A binder for this site must accommodate two kinds of chemistry at once. The target, a self-protective colicin-like immunity protein from Pasteurellaceae, presents a largely helical surface where aromatic and aliphatic side chains lie beside acidic ones, so covering the nonpolar groups risks depriving nearby charges of water. The binder was a 121-residue nanobody. All structures and outcomes described here came from model predictions, and none from experiment.

Target sequence: MAKSLMLQYALDFHKGHVPVTQFADLFFDLFYDNKQSSNEEEAAAEATIFLCVDAYSPDVPKDQMEIAELCRMSEMKLRKEVEDALKRANVL

Starting nanobody: QVQLVESGGGLVQAGGSLRLSCAASGYTPFIKGMGWFRQAPGKEREGVAAMNVVTGDTLYADSVKGRFTISRDKGKNTVYLQMDSLKPEDTATYYCAAYVVVSRGNHEYQWGQGTQVTVSS

Residues are numbered sequentially along each chain, not by an antibody scheme. All mutations were in the nanobody, and each round was compared with the parent, the best design up to that point.

In round 1, the binder with I31Y/Y99R/V101L was predicted to underperform the parent. In the starting design, CDR3 residue Y99 rested on target I67 and A68, its neighbor V101 lay against target F28, F50 and D54, and I31 in CDR1 only grazed target L51. The mutant could not be placed reliably. Added charge or bulk beside nonpolar surface may have interfered, but the three mutations could not be separated.

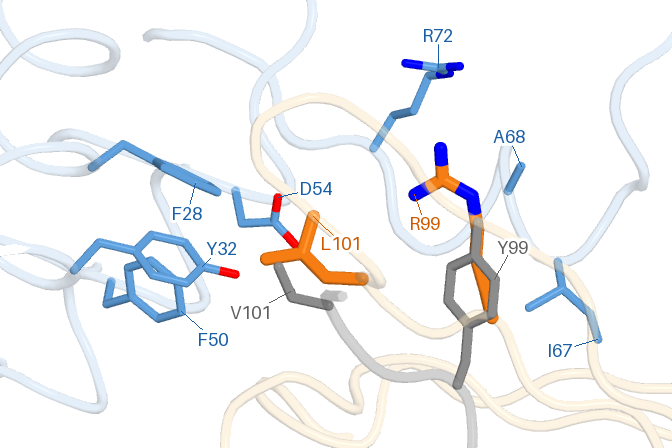
V101L and Y99R near target F28, F50, D54, I67 and A68, with old side chains in gray, new ones in orange and target residues in blue. In every panel, a dashed line is a polar contact in that particular model; the text goes by what most predictions agree on, which may be fewer bonds.

Round 2 introduced P29L/G33P/Y109N, and the predicted effect on binding was unfavorable. The parent's CDR1 residues P29 and G33 had made only marginal contact, whereas Y109 in CDR3 leaned on target I67. No dependable pose emerged. Moving a proline could have reshaped CDR1, and asparagine offers little nonpolar surface, but neither explanation was tested alone.

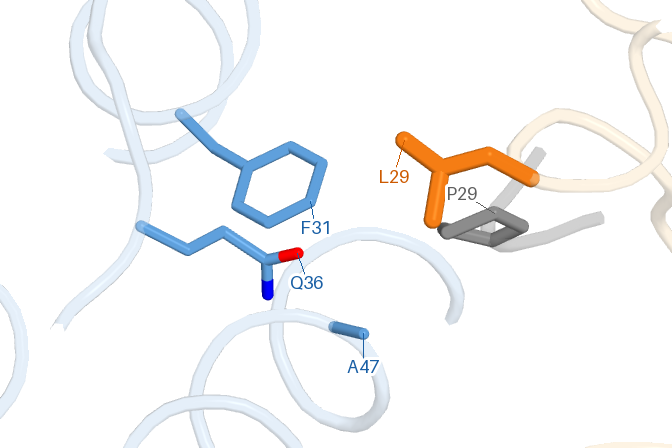
P29L beside target F31, Q36 and A47.

Round 3 evaluated F30L/T55N, which hurt predicted binding. Binder F30 in CDR1 had nestled among target F31, Y32 and F50, and T55 in CDR2 had touched target K77. The mutant's position on the target was uncertain, so the loss could not be traced to either site.

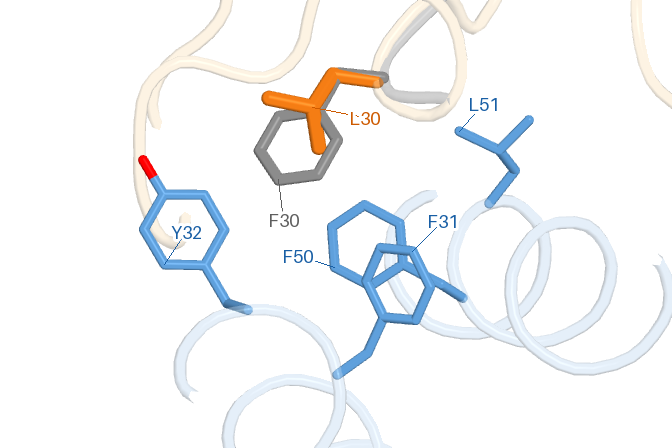
F30L beside target F31, Y32, F50 and L51.

In round 4, P29F left the modelled hold on the target about as it was. The proline had skimmed target F31, Q36, A47, F50 and L51. A phenyl ring could in principle cover more of this patch, but no trustworthy pose showed whether it did. The starting design remained the parent.

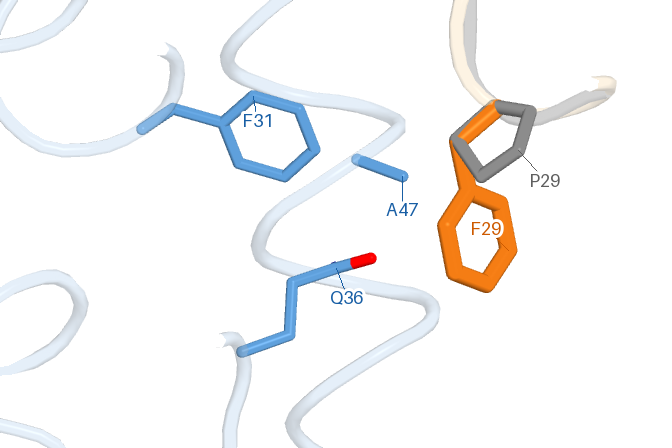
P29F beside target F31, Q36 and A47.

With K32A in round 5, predicted affinity rose, and the mutant became the parent. This CDR1 lysine had lain against target C71 and formed a salt bridge with target D54, whereas alanine only brushed target L51 and C71. The contacts alone did not explain the gain. One inference was that fitting a long, charged side chain into this space cost more than the salt bridge returned.

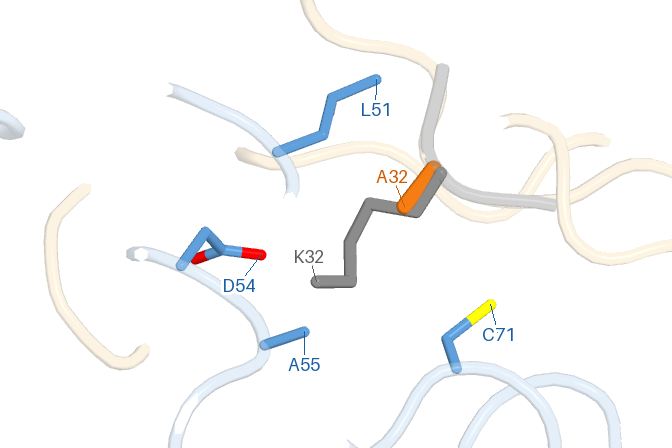
K32A beside target L51, D54, A55 and C71.

In round 6, the binder with Y99W was predicted to outbind the parent and was carried forward. Tryptophan kept the tyrosine's contacts with target I67 and A68 and extended to C71, suggesting that the larger ring covered this nonpolar patch more fully. Elsewhere, binder D57 gained a salt bridge with target K77, while binder A50 and H107 stopped packing against target I67 and D54, respectively.

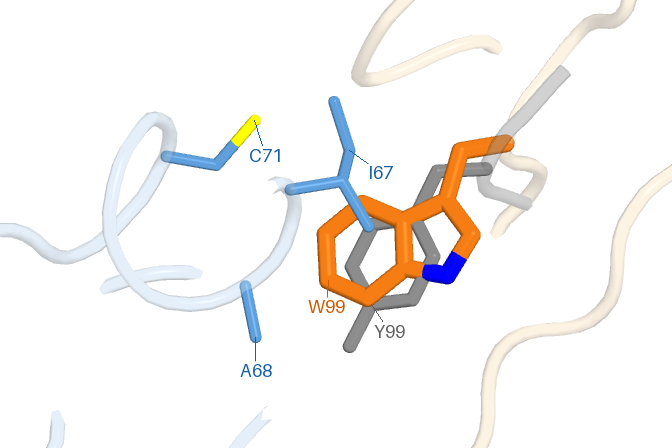
Y99W beside target I67, A68 and C71.

Round 7 combined M51L/L59H/R104S, with an unfavorable effect on computed binding. In CDR3, R104 had formed salt bridges with target D25 and D29 and a hydrogen bond to the D25 backbone; serine retained only the contact with target F28. In CDR2, histidine loosened the packing of L59 against target E66 and L70, while position 51 stayed peripheral. The lost charge pairing was a plausible cause, though not an isolated one.

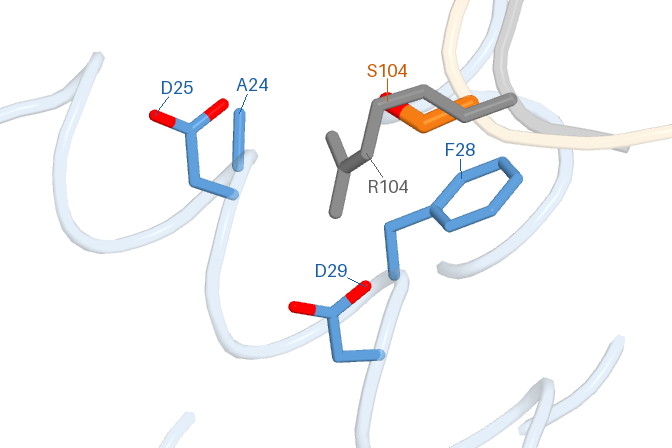
R104S beside target A24, D25, F28 and D29.

Round 8 examined R104N alone, which weakened predicted binding. Like serine, asparagine still touched target F28 but lost the salt bridges and the backbone hydrogen bond. The bridge from binder D57 to target K77 also disappeared. A short, neutral side chain apparently could not replace the reach and positive charge of arginine at this acidic pair.

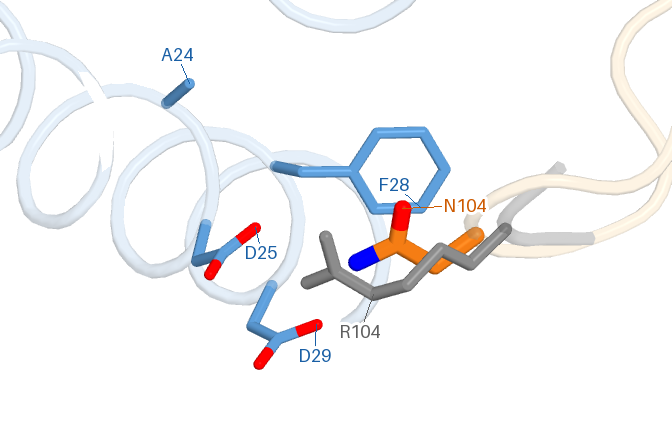
R104N beside target A24, D25, F28 and D29.

In round 9, V101S left the modelled grip much looser. Serine formed a hydrogen bond with target D54 but gave up the valine's packing against target F28 and F50. The adjacent binder V102 lost its backbone hydrogen bond to target Y32, and binder P29 came away from target F31. The valine probably both filled an aromatic recess and positioned the loop, roles for which a new polar contact did not compensate.

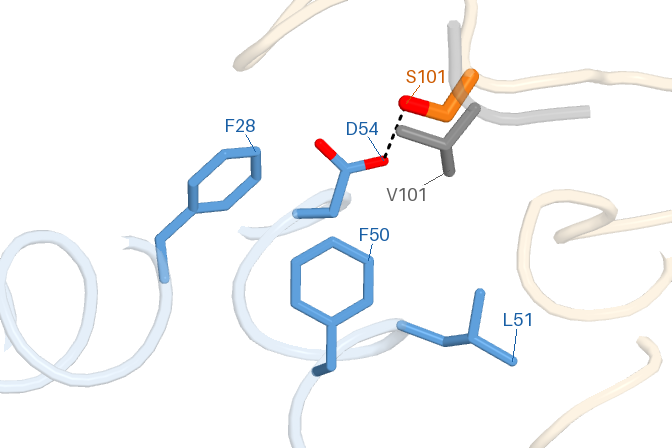
V101S beside target F28, F50, L51 and D54.

With F30N/G33A in round 10, expected affinity increased, and both mutations entered the parent. Binder A33 packed against target I67, where glycine had made no steady contact. N30 gave up the phenylalanine's aromatic packing and only grazed target F50 and L51, and binder P29 lost contact with target F31. The added methyl group or a resettled CDR1 may have helped, but neither mutation could be credited alone. The ring at position 30 was evidently dispensable in this combination.

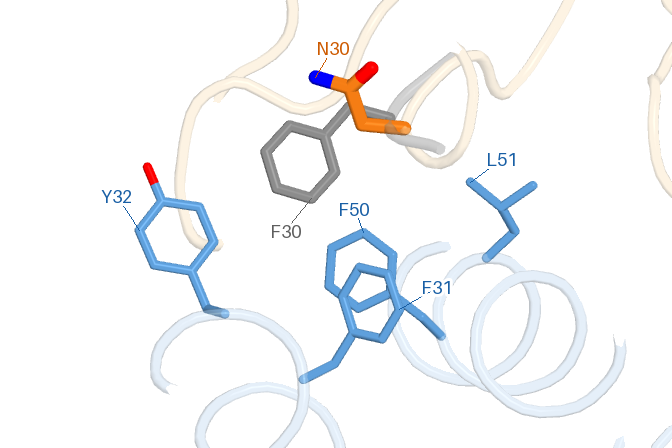
F30N beside target F31, Y32, F50 and L51.

In round 11, the binder with W99R was predicted to fall far short of the parent. Of the tryptophan's partners, target I67, A68 and C71, arginine kept only A68. Binder A33, N52 and L59 also lost packing along the same helix, and new contacts from binder F37, A50 and Y109 to target I67 did not compensate. A flexible, charged side chain appeared poorly suited to a patch that had accepted aromatic rings.

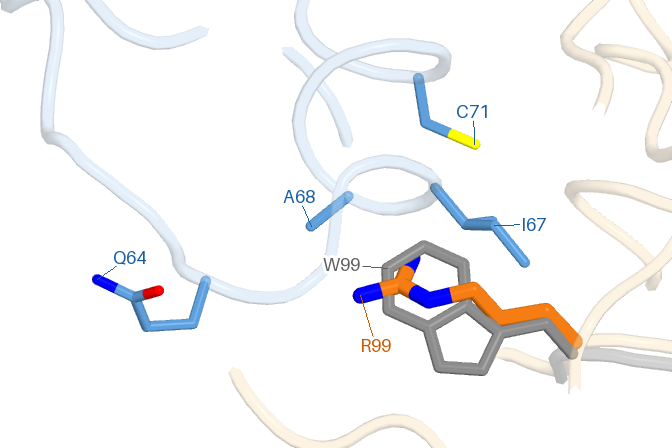
W99R beside target Q64, I67, A68 and C71.

Round 12 introduced A32F, whose predicted effect was strongly unfavorable. Phenylalanine packed against target L51, A55 and C71, making more contact than alanine had, and binder W99 reached target V60, although binder V54 lost target C52. Since alanine had also surpassed lysine, the likeliest reading was that position 32 had little room, and that a large side chain disturbed the surrounding fit.

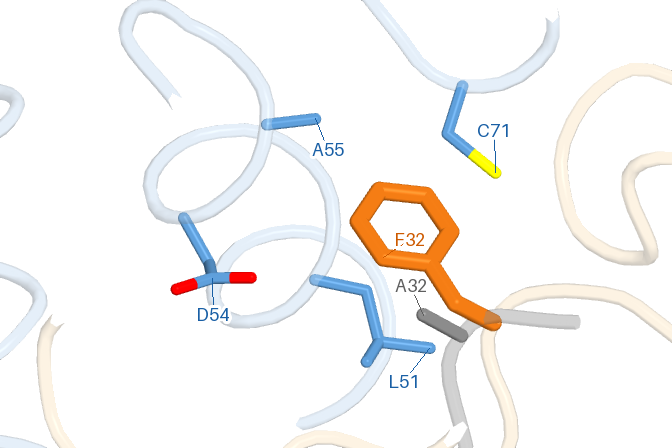
A32F beside target L51, D54, A55 and C71.

Round 13 evaluated L59M/Y109F, which neither clearly helped nor hurt predicted binding. Methionine preserved the leucine's contacts with target E66 and L70 and added I67. F109 also settled against target I67, which the tyrosine had scarcely reached, and binder W99 gained target V60. These conservative mutations seemed to be tolerated together, but the extra contacts brought no evident benefit, and the parent was kept.

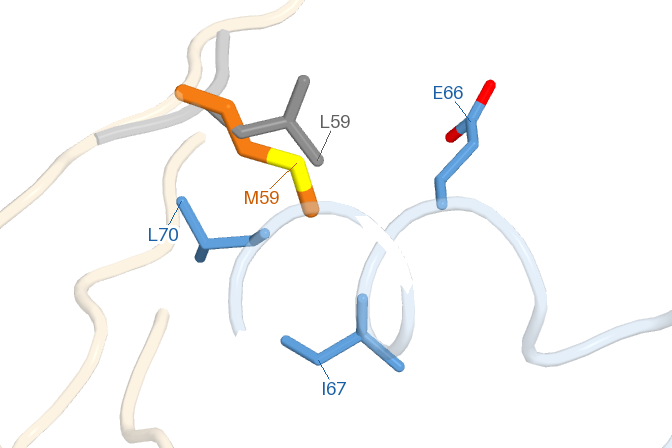
L59M beside target E66, I67 and L70.

In round 14, V53I/W99I/R104D left the computed hold far weaker, and no reliable pose was obtained. V53 in CDR2 had made only slight contact with target L51. The other mutations removed the large ring from target I67, A68 and C71 and put a negative charge where arginine had paired with target D25 and D29. Lost packing and charge repulsion would both fit earlier rounds, but their shares were unknown.

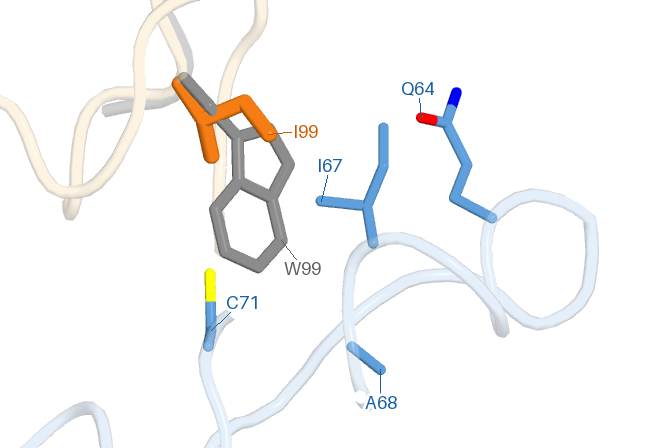
W99I beside target Q64, I67, A68 and C71.

With P29F/S103A/G105S in round 15, predicted affinity rose, and the mutant became the parent. Binder F29 packed against target F31, Q36, A43 and A47, an area the proline had only skimmed. Binder Y27 gained a hydrogen bond to target Q36, and W99 reached target V60. In CDR3, A103 remained marginal near target F28 and Y32, as did S105 near target D59. The new ring offered the most visible explanation, yet P29F alone had been neutral in round 4. Any benefit from it may have depended on the intervening mutations or on its two companions.

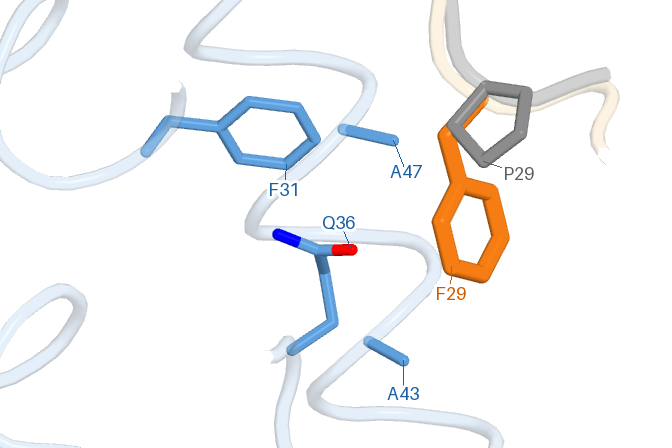
P29F beside target F31, Q36, A43 and A47.

In round 16, the binder with Y27F/L59V/Y109F was predicted to underperform the parent by a wide margin. Without its hydroxyl, CDR1 residue 27 lost the hydrogen bond to target Q36 and all steady contact. V59 still touched target E66 and L70, and F109 packed against target M65 and I67. Binder F29 lost target A43, W99 lost target V60, and N52 shifted from target C71 to L70. Because Y109F had been tolerated in round 13, suspicion fell on the missing hydroxyl or the shorter, branched valine, although neither was isolated.

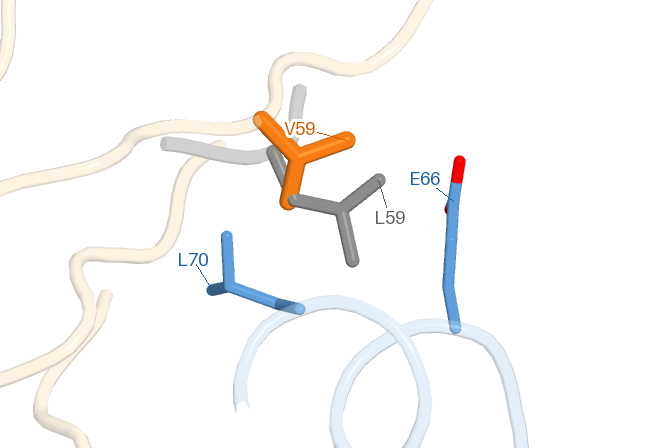
L59V beside target E66 and L70.

The best design overall was that of round 15, carrying P29F/F30N/K32A/G33A/Y99W/S103A/G105S. It was predicted to bind far better than the starting nanobody, and its interface was modelled with confidence.

Final nanobody: QVQLVESGGGLVQAGGSLRLSCAASGYTFNIAAMGWFRQAPGKEREGVAAMNVVTGDTLYADSVKGRFTISRDKGKNTVYLQMDSLKPEDTATYYCAAWVVVARSNHEYQWGQGTQVTVSS

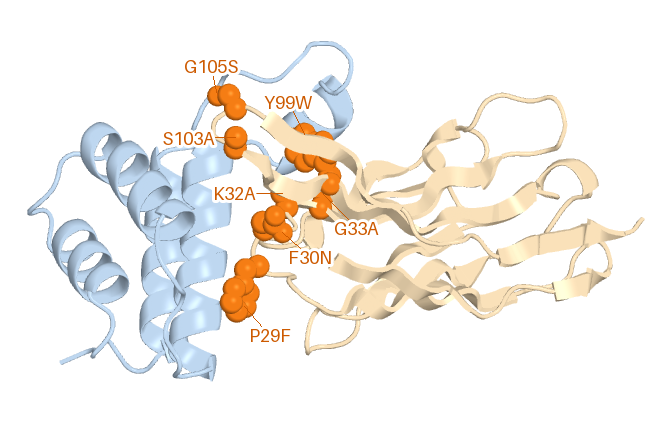
The final complex, with the target in pale blue, the binder in pale orange and side chains that differ from the start as orange spheres.

The predictions favored an interface carried chiefly by three CDR3 positions. Position 99 did best with tryptophan, which covered target V60, I67, A68 and C71 and formed a hydrogen bond with Q64. Position 101 favored a compact nonpolar side chain, valine, against target F28 and F50. Position 104 favored the long, positive arginine at target D25 and D29. In CDR1, the clearest preference was for a small residue at position 32.

Support was less direct for F29 against target F31, A43 and A47, for A33 against target I67, and for the Y27 hydroxyl at target Q36, all of which changed alongside other positions. Leucine or methionine appeared acceptable at position 59. Hydrogen bonds from binder N52 to the target L70 backbone, the V102 backbone to target Y32, and H107 to target D54 were present in the final model, but these residues were never mutated.

The predictions argued against bulk at position 32, arginine at 99, serine at 101, and short neutral or acidic residues at 104. They favored side chains matched in size and polarity to the local surface, and extra contacts alone were no assurance of tighter modelled binding.